The starting design is an antibody Fv set against a PKD domain-containing protein from Lysobacter.

Target sequence: MKTSVLSALVLTGALALGHSPNAHAAASADFQGLCAWNAAHTQFSCNFDANRPASNPTRCPGSFVWKYQWDFDDGSTLLTGNPVVSHTFPNAQDRFVSLTAICWSGETATRLRHVCTQFGTLGCLKVNGTWN

Starting design: VH: EVQLQQSGVELVRAGSSVKMSCKASGYTSTYHLDNWVKQRPGQGLEWIGYNDPSDGTTAYNEKFKGKTTLTVDKSSSTAYMQLRSLTSEDSAVYFCARYTPPFLSKDSNYWGQGTTLTVSS VL: DIQMTQIPSSLSASLGDRVSISCRASQDIINSLNWYQQKPDGTIKLLIYFANKLYSGVPSRFSGSGSGTDYSLTISNLEQEDIATYFCQQRDGSPWTFGGGTKLEIK

Predicted complex (target, then binder):
């Protein structure tokens, strides 16, 4: 029976949680985005960086990050070993982008961020040409 | 049975480049890291880096970044390592090693037989 | 770089002995440690991963232990085929560094 890494990790990735006798910190995921509009202001592109902010990088204590799994909330996903990815969104719609860090141990951690294309929204990742 | 077969002995002159290969046969998976390791005679092991064939990403030991290029031909299940600007310090046995996450497979680690490189003046 | 100090550098023991090899990391590696065996013909195989997990097909006389910065490989009931050089490797931080090796001989 063939199961994709994505399906296996989503459905079965919780088996390692809370099992370690060594009380080390759990895996965690975080990211920032550097997002900017195209010239026509009809769509936007982002670089997402799982090692940002430097104060809270995506990490797998007692292991290492094997893969970063991105869901861009536009019907596309990406599974990659690269902590920095580029993505162009098809339109100006707000997105709920998620990063799942997949550790060599099989432990996972997920971070979700709201990418806001509208002025005034607090607590979201802004499309403003700066890392946030 | 997975086997990693490395290319044969290399005798090359200083200043040149060499490209060695590591071909996987038997069961192979796209979810693995193709690692390379250096061993000088009578010495320990040094990790050079890996290539991830599933997405083309690489990681390098900084010591080897200017010296090496790691590539993969997925259609032939063959990993390659190119060493450039060879000196006598590059004379060593070079191993490839395939690592799969152990949560995906109980048979998750394989090593090639090594390729001996001798660099002459 | 995380330095891995492996002691002893060489070891001579009798058949049937129990021996231990030490590997110390320059910082906490949180059990992210492999042990390898290199036979005299140069072939390398994995013995132990995540500090204490026995790799598929490896005899149970091999075991790993330790935590934090201090780790050990133990070989019980030493056999002739155990003549080899043994290496630890940490995989907590890049670059993934090896210990200097322990050459085991049977006297």
């Amino acid at each position: 029976m063939k199961t994709s890494v994505l399906s296996a990790l989503v459905l079965t990735g919780a088996l390692a949680l809370g099992h370690s006798p060594n009380a080390h910190a759990a895996a965690s995921a975080d990211f920032q985005g550097l997002c900017a509009w195209n010239a026509a202001h009809t769509q936007f592109s982002c670089n997402f960086d799982a090692n940002r902010p430097a104060s809270n990088p995506t990490r797998c204590p007692g292991s290492f990050v094997w893969k970063y799994q991105w869901d861009f909330d536009d019907g596309s996903t990406l599974l990659t070993g690269n902590p920095v990815v580029s993505h162009t969104f098809p339109n100006a719609q707000d997105r709920f982008v998620s990063l799942t860090a997949i550790c060599w141990s099989g432990e996972t951690a997920t971070r979700l961020r709201h990418v806001c294309t509208q002025f005034g929204t607090l607590g979201c990742l802004k499309v403003n040409g700066t890392w946030n | 049975e997975v086997q990693l077969q490395q290319s044969g002995v290399e005798l090359v002159r200083a200043g040149s480049s060499v490209k060695m290969s590591c071909k996987a046969s038997g069961y192979t998976s796209t979810y693995h890291l193709d690692n390379w390791v250096k061993q000088r005679p009578g010495q320990g092991l040094e990790w050079i880096g890996y290539n991830d064939p599933s997405d083309g990403t690489t990681a390098y030991n900084e010591k080897f970044k200017g010296k090496t290029t790691l590539t993969v031909d997925k259609s032939s299940s063959t990993a390659y390592m190119q060493l450039r600007s060879l000196t006598s310090e590059d004379s060593a046995v070079y191993f490839c090693a395939r690592y799969t996450p152990p949560f995906l497979s109980k048979d998750s680690n394989y090593w090639g037989q090594g390729t001996t490189l001798t660099v002459s003046s | 770089d995380i330095q891995m100090t492996q002691i002893p550098s060489s070891l001579s023991a009798s058949l049937g002995d129990r021996v231990s090899i030490s590997c110390r990391a320059s910082q906490d590696i949180i059990n992210s440690l492999n042990w390898y065996q290199q036979k005299p013909d140069g072939t390398i195989k994995l013995l132990i991963y995540f500090a204490n997990k026995l790799y598929s097909g490896v005899p149970s006389r091999f075991s790993g232990s330790g935590s934090g910065t201090d780790y050990s490989l133990t070989i019980s009931n030493l056999e002739q085929e155990d003549i080899a050089t043994y290496f630890c490797q940490q995989r907590d931080g890049s670059p993934w560094t090896f210990g200097g090796g322990t050459k085991l001989e049977i006297k």

Residues are numbered sequentially along each chain, not by an antibody scheme. The Fv sits over the target's aromatic F64, W66 and W104, covering them with heavy-chain L33, much of CDR-H3, and light-chain R91 and W96. On one side, heavy-chain D52, S54 and D55 gather around the target's K67. On the other, CDR-L1 rests on the target loop containing P61 and G62.

All structures and effects on binding described here are computed predictions, not laboratory measurements.

## Trial 1: Light-chain 32 and 91

With light-chain S32→Y + R91→N, the design ranks worse than the start, our current lead. S32 sat against the target's G62, whereas the tyrosine only grazes S105. The shorter asparagine gives up R91's packing on target F64 and hardly reaches W104. New contacts elsewhere, including a hydrogen bond to target S63, apparently fail to compensate.

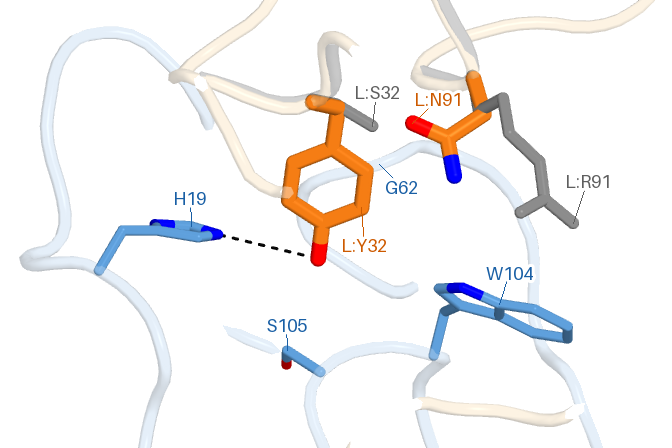
Light-chain S32→Y + R91→N, with the old binder overlaid on the new pose: old side chains gray, new ones orange, and target H19, G62, W104 and S105 blue. Dashes in these pictures mark polar contacts in a single prediction; only those that persist from model to model count as bonds in the text.

## Trial 2: Heavy-chain 31, light-chain 30

Heavy-chain Y31→V + light-chain I30→S is predicted to impair binding severely. Y31 lay against the target's V5 and W66, and I30 against H24, P61 and G62. Both replacements are smaller and may leave too little packing surface, but the variant has no reliable pose in which to check.

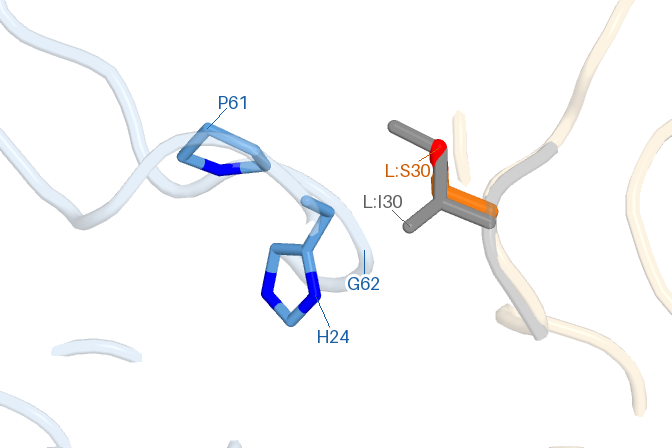
Light-chain I30→S, overlaid on the earlier pose beside target H24, P61 and G62.

## Trial 3: Heavy-chain 99, light-chain 31

Heavy-chain Y99→T + light-chain N31→Y leaves the ranking essentially unchanged, and neither is kept. Threonine still meets the target's W104, suggesting that this contact needs no ring. N31 only brushed target N22, and its replacement finds no lasting partner.

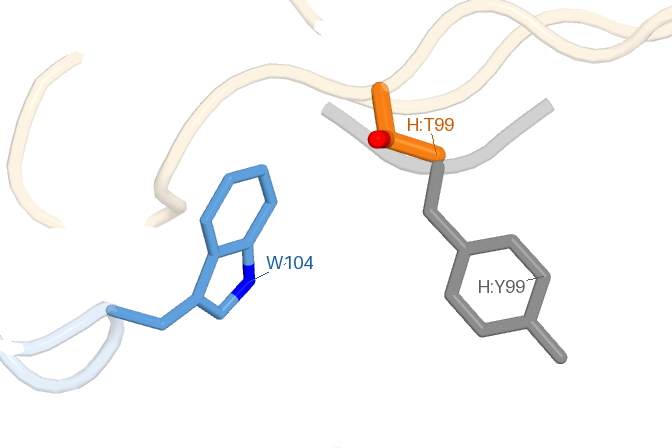
Heavy-chain Y99→T beside target W104.

## Trial 4: Heavy-chain 55 and 99

After heavy-chain D55→L + Y99→W, the modelled interface deteriorates sharply, leaving the Fv's placement uncertain. D55 formed a salt bridge with the target's K67 and hydrogen bonds to T80 and the G81 backbone, none of which a leucine side chain can make. Tryptophan might also crowd target W104, where Y99 rested.

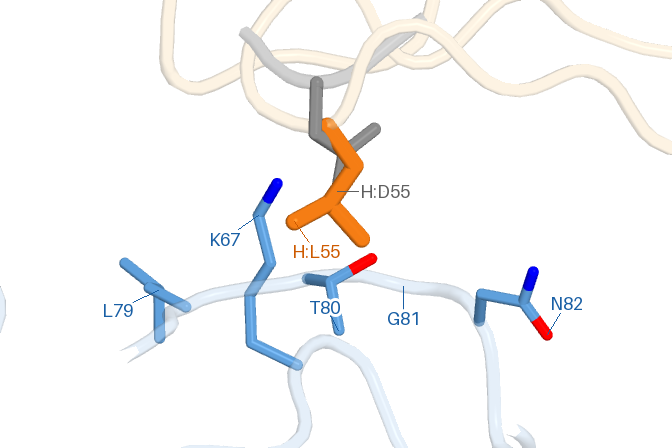
Heavy-chain D55→L, overlaid on the earlier pose near target K67, T80 and G81.

## Trial 5: Heavy-chain 33, light-chain 30

The pair heavy-chain L33→I + light-chain I30→H ranks far worse and yields no dependable complex. L33 touched both F64 and W104 on the target, and isoleucine, branching nearer the backbone, may fit those rings poorly. Histidine meanwhile brings a polar ring to I30's place by target P61. Either could be responsible.

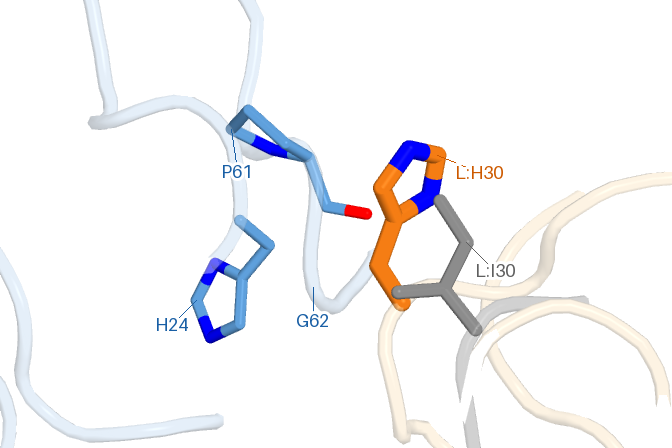
Light-chain I30→H with target H24, P61 and G62.

## Trial 6: Heavy-chain 33 and light-chain 30 revisited

Heavy-chain L33→I + light-chain I30→R is predicted to impair binding greatly, again with no trustworthy pose. The repeat casts suspicion on isoleucine beside the target's F64 and W104. However, arginine adds charge where I30 offered plain hydrocarbon to target P61, so the cause stays open.

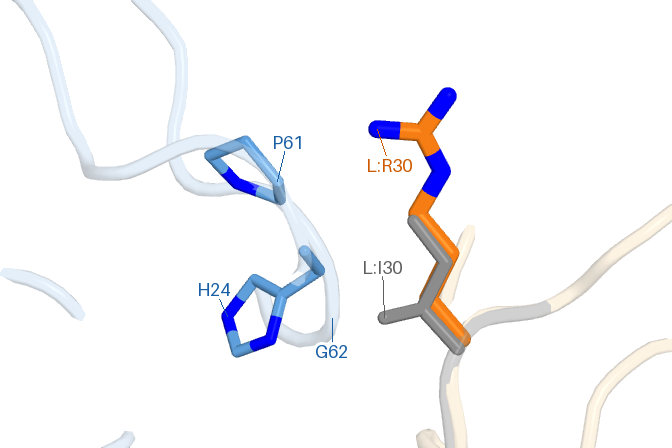
Light-chain I30→R, superimposed on the earlier pose by target H24, P61 and G62.

## Trial 7: Heavy-chain 57 and 101

With heavy-chain T57→K + P101→V, the design ranks much worse and cannot be placed with confidence. T57 rested on the target's G81 and N82, and lysine may be unwelcome so near the positive K67. P101 lay against target W66 and W104, and losing its rigid ring could loosen CDR-H3.

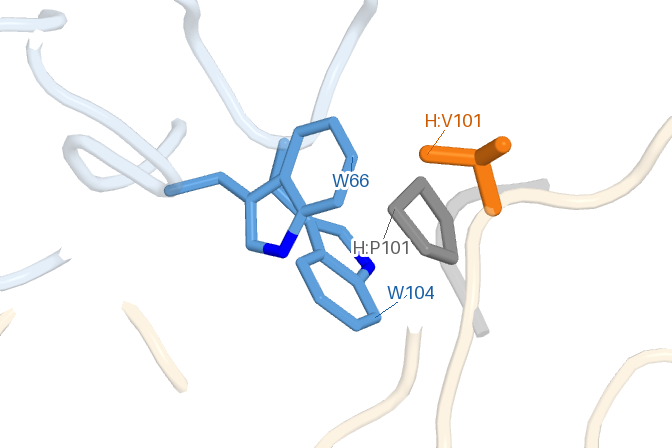
Heavy-chain P101→V, overlaid on the earlier pose with target W66 and W104.

## Trial 8: Heavy-chain 33 and 102

Heavy-chain L33→F + P102→L makes the modelled interface deteriorate drastically. Both original residues pressed on the target's W104, with L33 also reaching F64. Larger side chains may overfill that space, though no convincing pose emerges to show it.

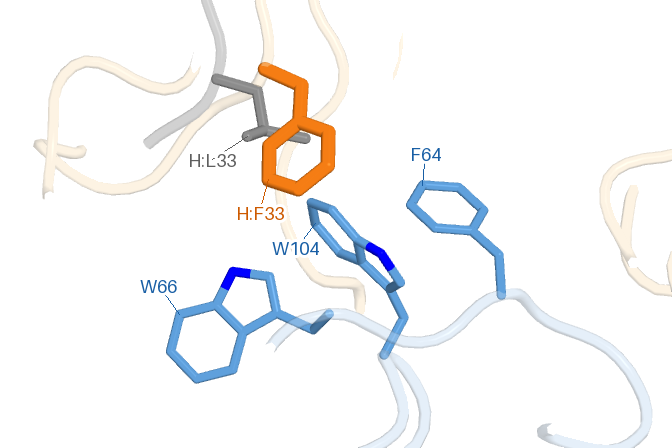
Heavy-chain L33→F among target F64, W66 and W104.

## Trial 9: Heavy-chain 31, light-chain 96

Heavy-chain Y31→D + light-chain W96→S ranks far worse than the current lead. Where tyrosine packed against the target's V5 and W66, aspartate merely skims L6 and W66. Serine loses tryptophan's contact with target F64, and the salt bridge from heavy-chain D55 to K67 also disappears. Stripping aromatic cover from a hydrophobic patch is the likely cost.

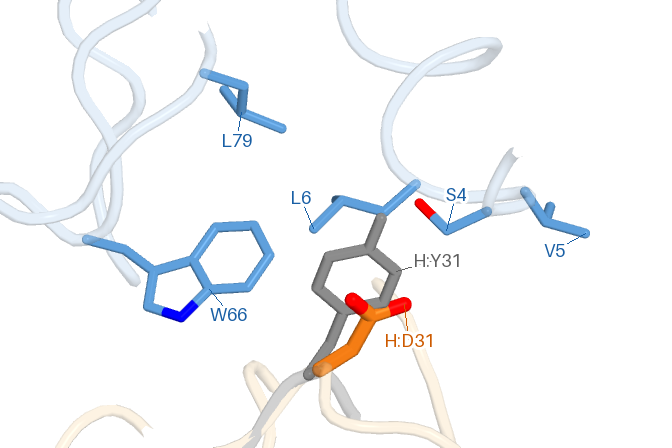
Heavy-chain Y31→D near target V5, L6 and W66.

## Trial 10: Heavy-chain 57, light-chain 91

Combining heavy-chain T57→R + light-chain R91→N is predicted to impair binding heavily, and the pose becomes unreliable. As in trial 7, a positive charge replaces the threonine by the target's G81 and N82. As in trial 1, asparagine replaces the long side chain that lay on target F64 and W104. Both are plausible liabilities, but neither is tested alone.

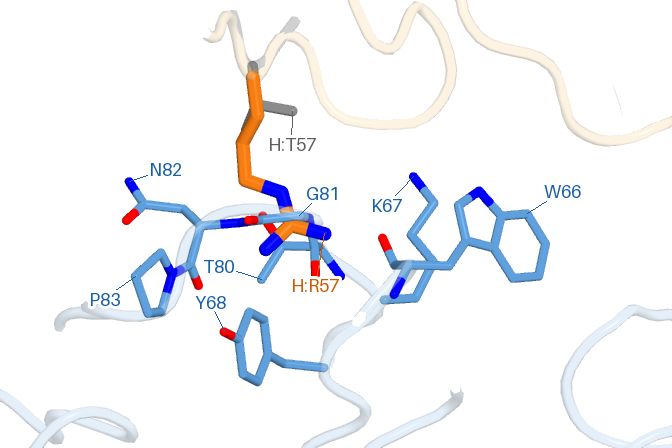
Heavy-chain T57→R, overlaid on the earlier pose near target K67, G81, N82 and P83.

## Trial 11: Heavy-chain 101, light-chain 50

Under heavy-chain P101→I + light-chain F50→R, the modelled interface deteriorates severely, with no clear binding arrangement. CDR-H3 again loses the proline facing the target's W66 and W104. Arginine also substitutes a flexible, charged group for the ring that met target W104 and S105, so both changes may disturb the same patch.

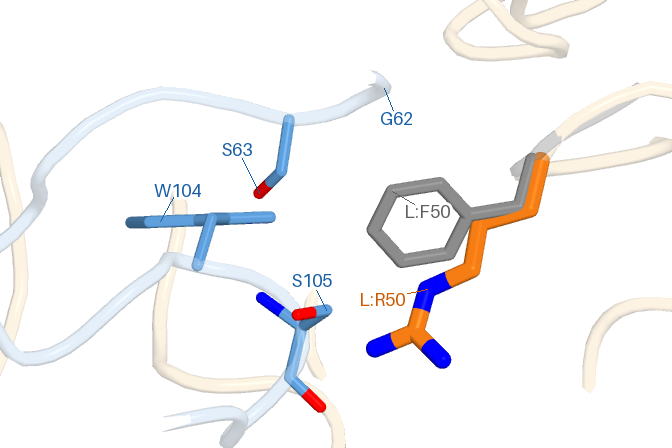
Light-chain F50→R, superimposed on the earlier pose with target G62, S63, W104 and S105.

## Trial 12: Heavy-chain 57 and light-chain 91 revisited

Heavy-chain T57→Y + light-chain R91→F ranks better and becomes the current lead. Tyrosine keeps the contacts with the target's G81 and N82 and extends to P83, whose ring is a natural partner for an aromatic side chain. Phenylalanine stays on target F64 and trades W104 for S63. Compared with trial 10, this suggests that uncharged packing surface suits these positions.

Elsewhere, heavy-chain L33 gains target W66, while heavy-chain Y31 leaves V5 and heavy-chain D55 loses its salt bridge to K67. That bridge evidently can be spared here.

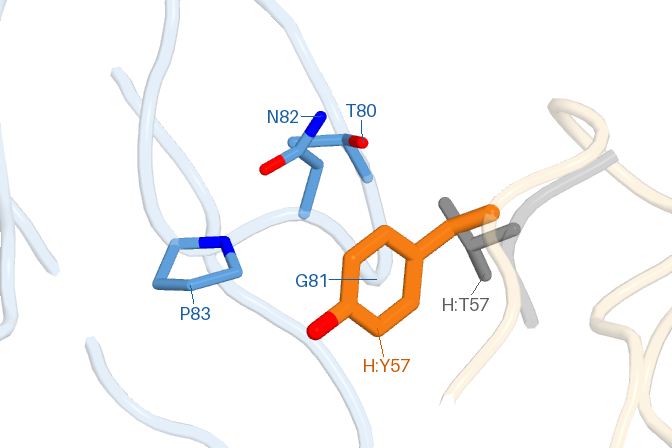
Heavy-chain T57→Y alongside target T80, G81, N82 and P83.

## Trial 13: Light-chain 31 and 50

Light-chain N31→S + F50→S is predicted to improve binding, and both substitutions carry forward. Position 50 leaves the target's W104 and S105 to sit against G62 and hydrogen-bond to its backbone. S31 lightly touches G62 too, where asparagine had no stable contact. Small polar side chains probably let the light chain nestle closer to this loop.

Heavy-chain D52 gains a hydrogen bond to target W66, and light-chain D28 a backbone hydrogen bond to R59. Heavy-chain D55 recovers its K67 salt bridge but loses its bonds to T80 and G81, and heavy-chain L33 releases W66.

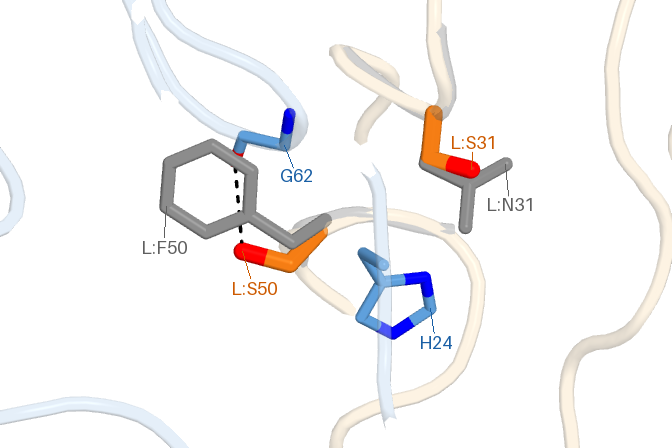
Light-chain N31→S + F50→S near target H24 and G62, with the old binder overlaid on the new pose.

## Trial 14: Heavy-chain 33, light-chain 50

With heavy-chain L33→S + light-chain S50→D, the design ranks far worse than the current lead and lacks a credible pose. Serine removes most of the hydrocarbon that met the target's F64 and W104. Aspartate puts a negative charge by the target's G62 backbone and, unlike serine, normally cannot donate a side-chain hydrogen bond. Either could explain the drop.

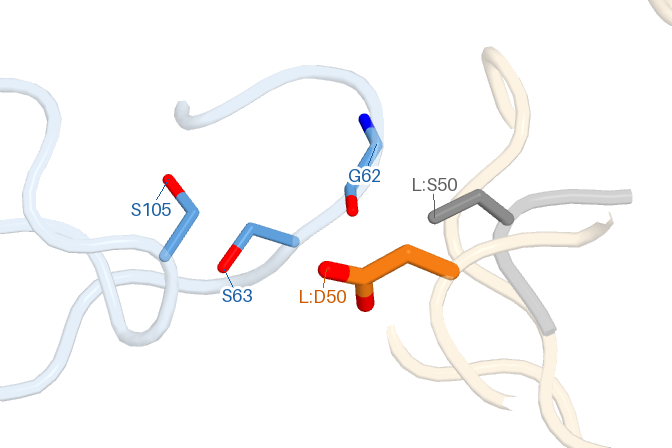
Light-chain S50→D with target G62, S63 and S105.

## Trial 15: Heavy-chain 109, light-chain 30

After heavy-chain N109→Q + light-chain I30→Y, the modelled interface improves, giving a new current lead. Like isoleucine before it, tyrosine lies on the target's R59 and P61 and shares a backbone hydrogen bond with G62. Position 109 has no persistent target contact in either form. Heavy-chain D55 regains its bond to target G81, while light-chain D28 loses its bond to R59. These contacts do not clearly explain the gain.

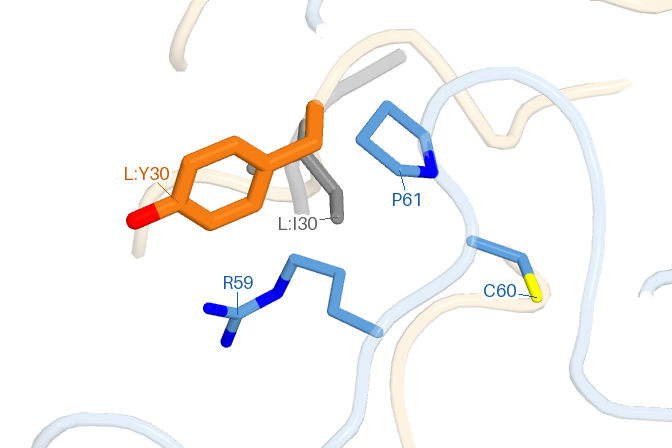
Light-chain I30→Y beside target R59, C60 and P61.

## Trial 16: Heavy-chain 103, light-chain 91

Heavy-chain F103→Q + light-chain F91→L ranks about level with the current lead and is not adopted. F103 spread across the target's G13, W104, S105 and G106, whereas glutamine keeps S105 and hydrogen-bonds to the W104 backbone. Leucine still covers target F64. The new bond may offset the lost packing, even though heavy-chain S54, D55 and P101 also lose contacts with target K67, G81 and W66, respectively.

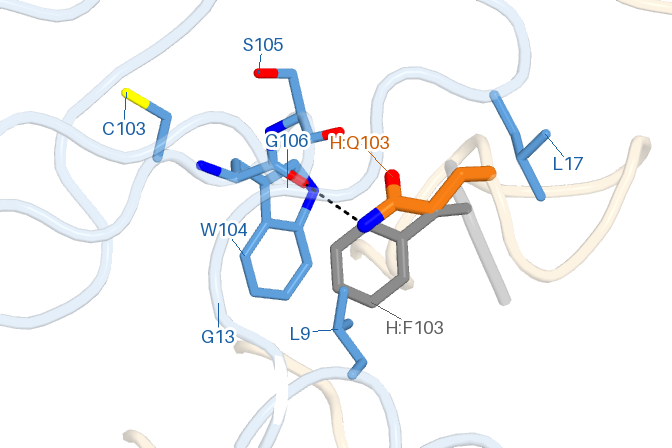
Heavy-chain F103→Q among target G13, W104, S105 and G106.

## The resulting design

The best design comes from trial 15 and ranks far better than the start, with a confidently predicted interface. It carries heavy-chain T57→Y + N109→Q and light-chain I30→Y + N31→S + F50→S + R91→F.

Final design: VH: EVQLQQSGVELVRAGSSVKMSCKASGYTSTYHLDNWVKQRPGQGLEWIGYNDPSDGYTAYNEKFKGKTTLTVDKSSSTAYMQLRSLTSEDSAVYFCARYTPPFLSKDSQYWGQGTTLTVSS VL: DIQMTQIPSSLSASLGDRVSISCRASQDIYSSLNWYQQKPDGTIKLLIYSANKLYSGVPSRFSGSGSGTDYSLTISNLEQEDIATYFCQQFDGSPWTFGGGTKLEIK

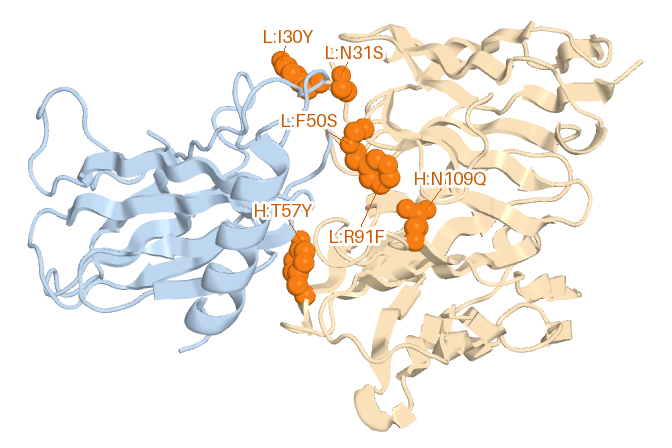
The whole final complex, with the target pale blue, the binder pale orange, and side chains that differ from the start as orange spheres.

## What this target wants

Every substitution came paired, so preferences at single positions are inferences. The predictions favor a hydrophobic cover over the target's F64, W66 and W104, built from heavy-chain Y31, L33, P101 and P102, light-chain W96, and phenylalanine or leucine at light-chain 91. Heavy-chain 99 and 103 appear more forgiving, accepting threonine and glutamine respectively.

Around the target's K67, they favor the acidic and polar heavy-chain D52, S54 and D55, with tyrosine at heavy-chain 57 over G81 and N82. Along the target's R59–S63 loop and nearby H24, they favor light-chain Y30 for packing, small hydrogen-bonding serines at light-chain 31, 32 and 50, and light-chain D92 for a salt bridge to R59.

The changes to avoid are those that accompanied predicted losses. On the heavy chain, these are replacing L33 or either CDR-H3 proline, shrinking Y31, making 55 hydrophobic, or putting positive charge at 57. On the light chain, they are serine, histidine or arginine at 30, bulk at 32, either charge at 50, asparagine at 91, and loss of the W96 ring.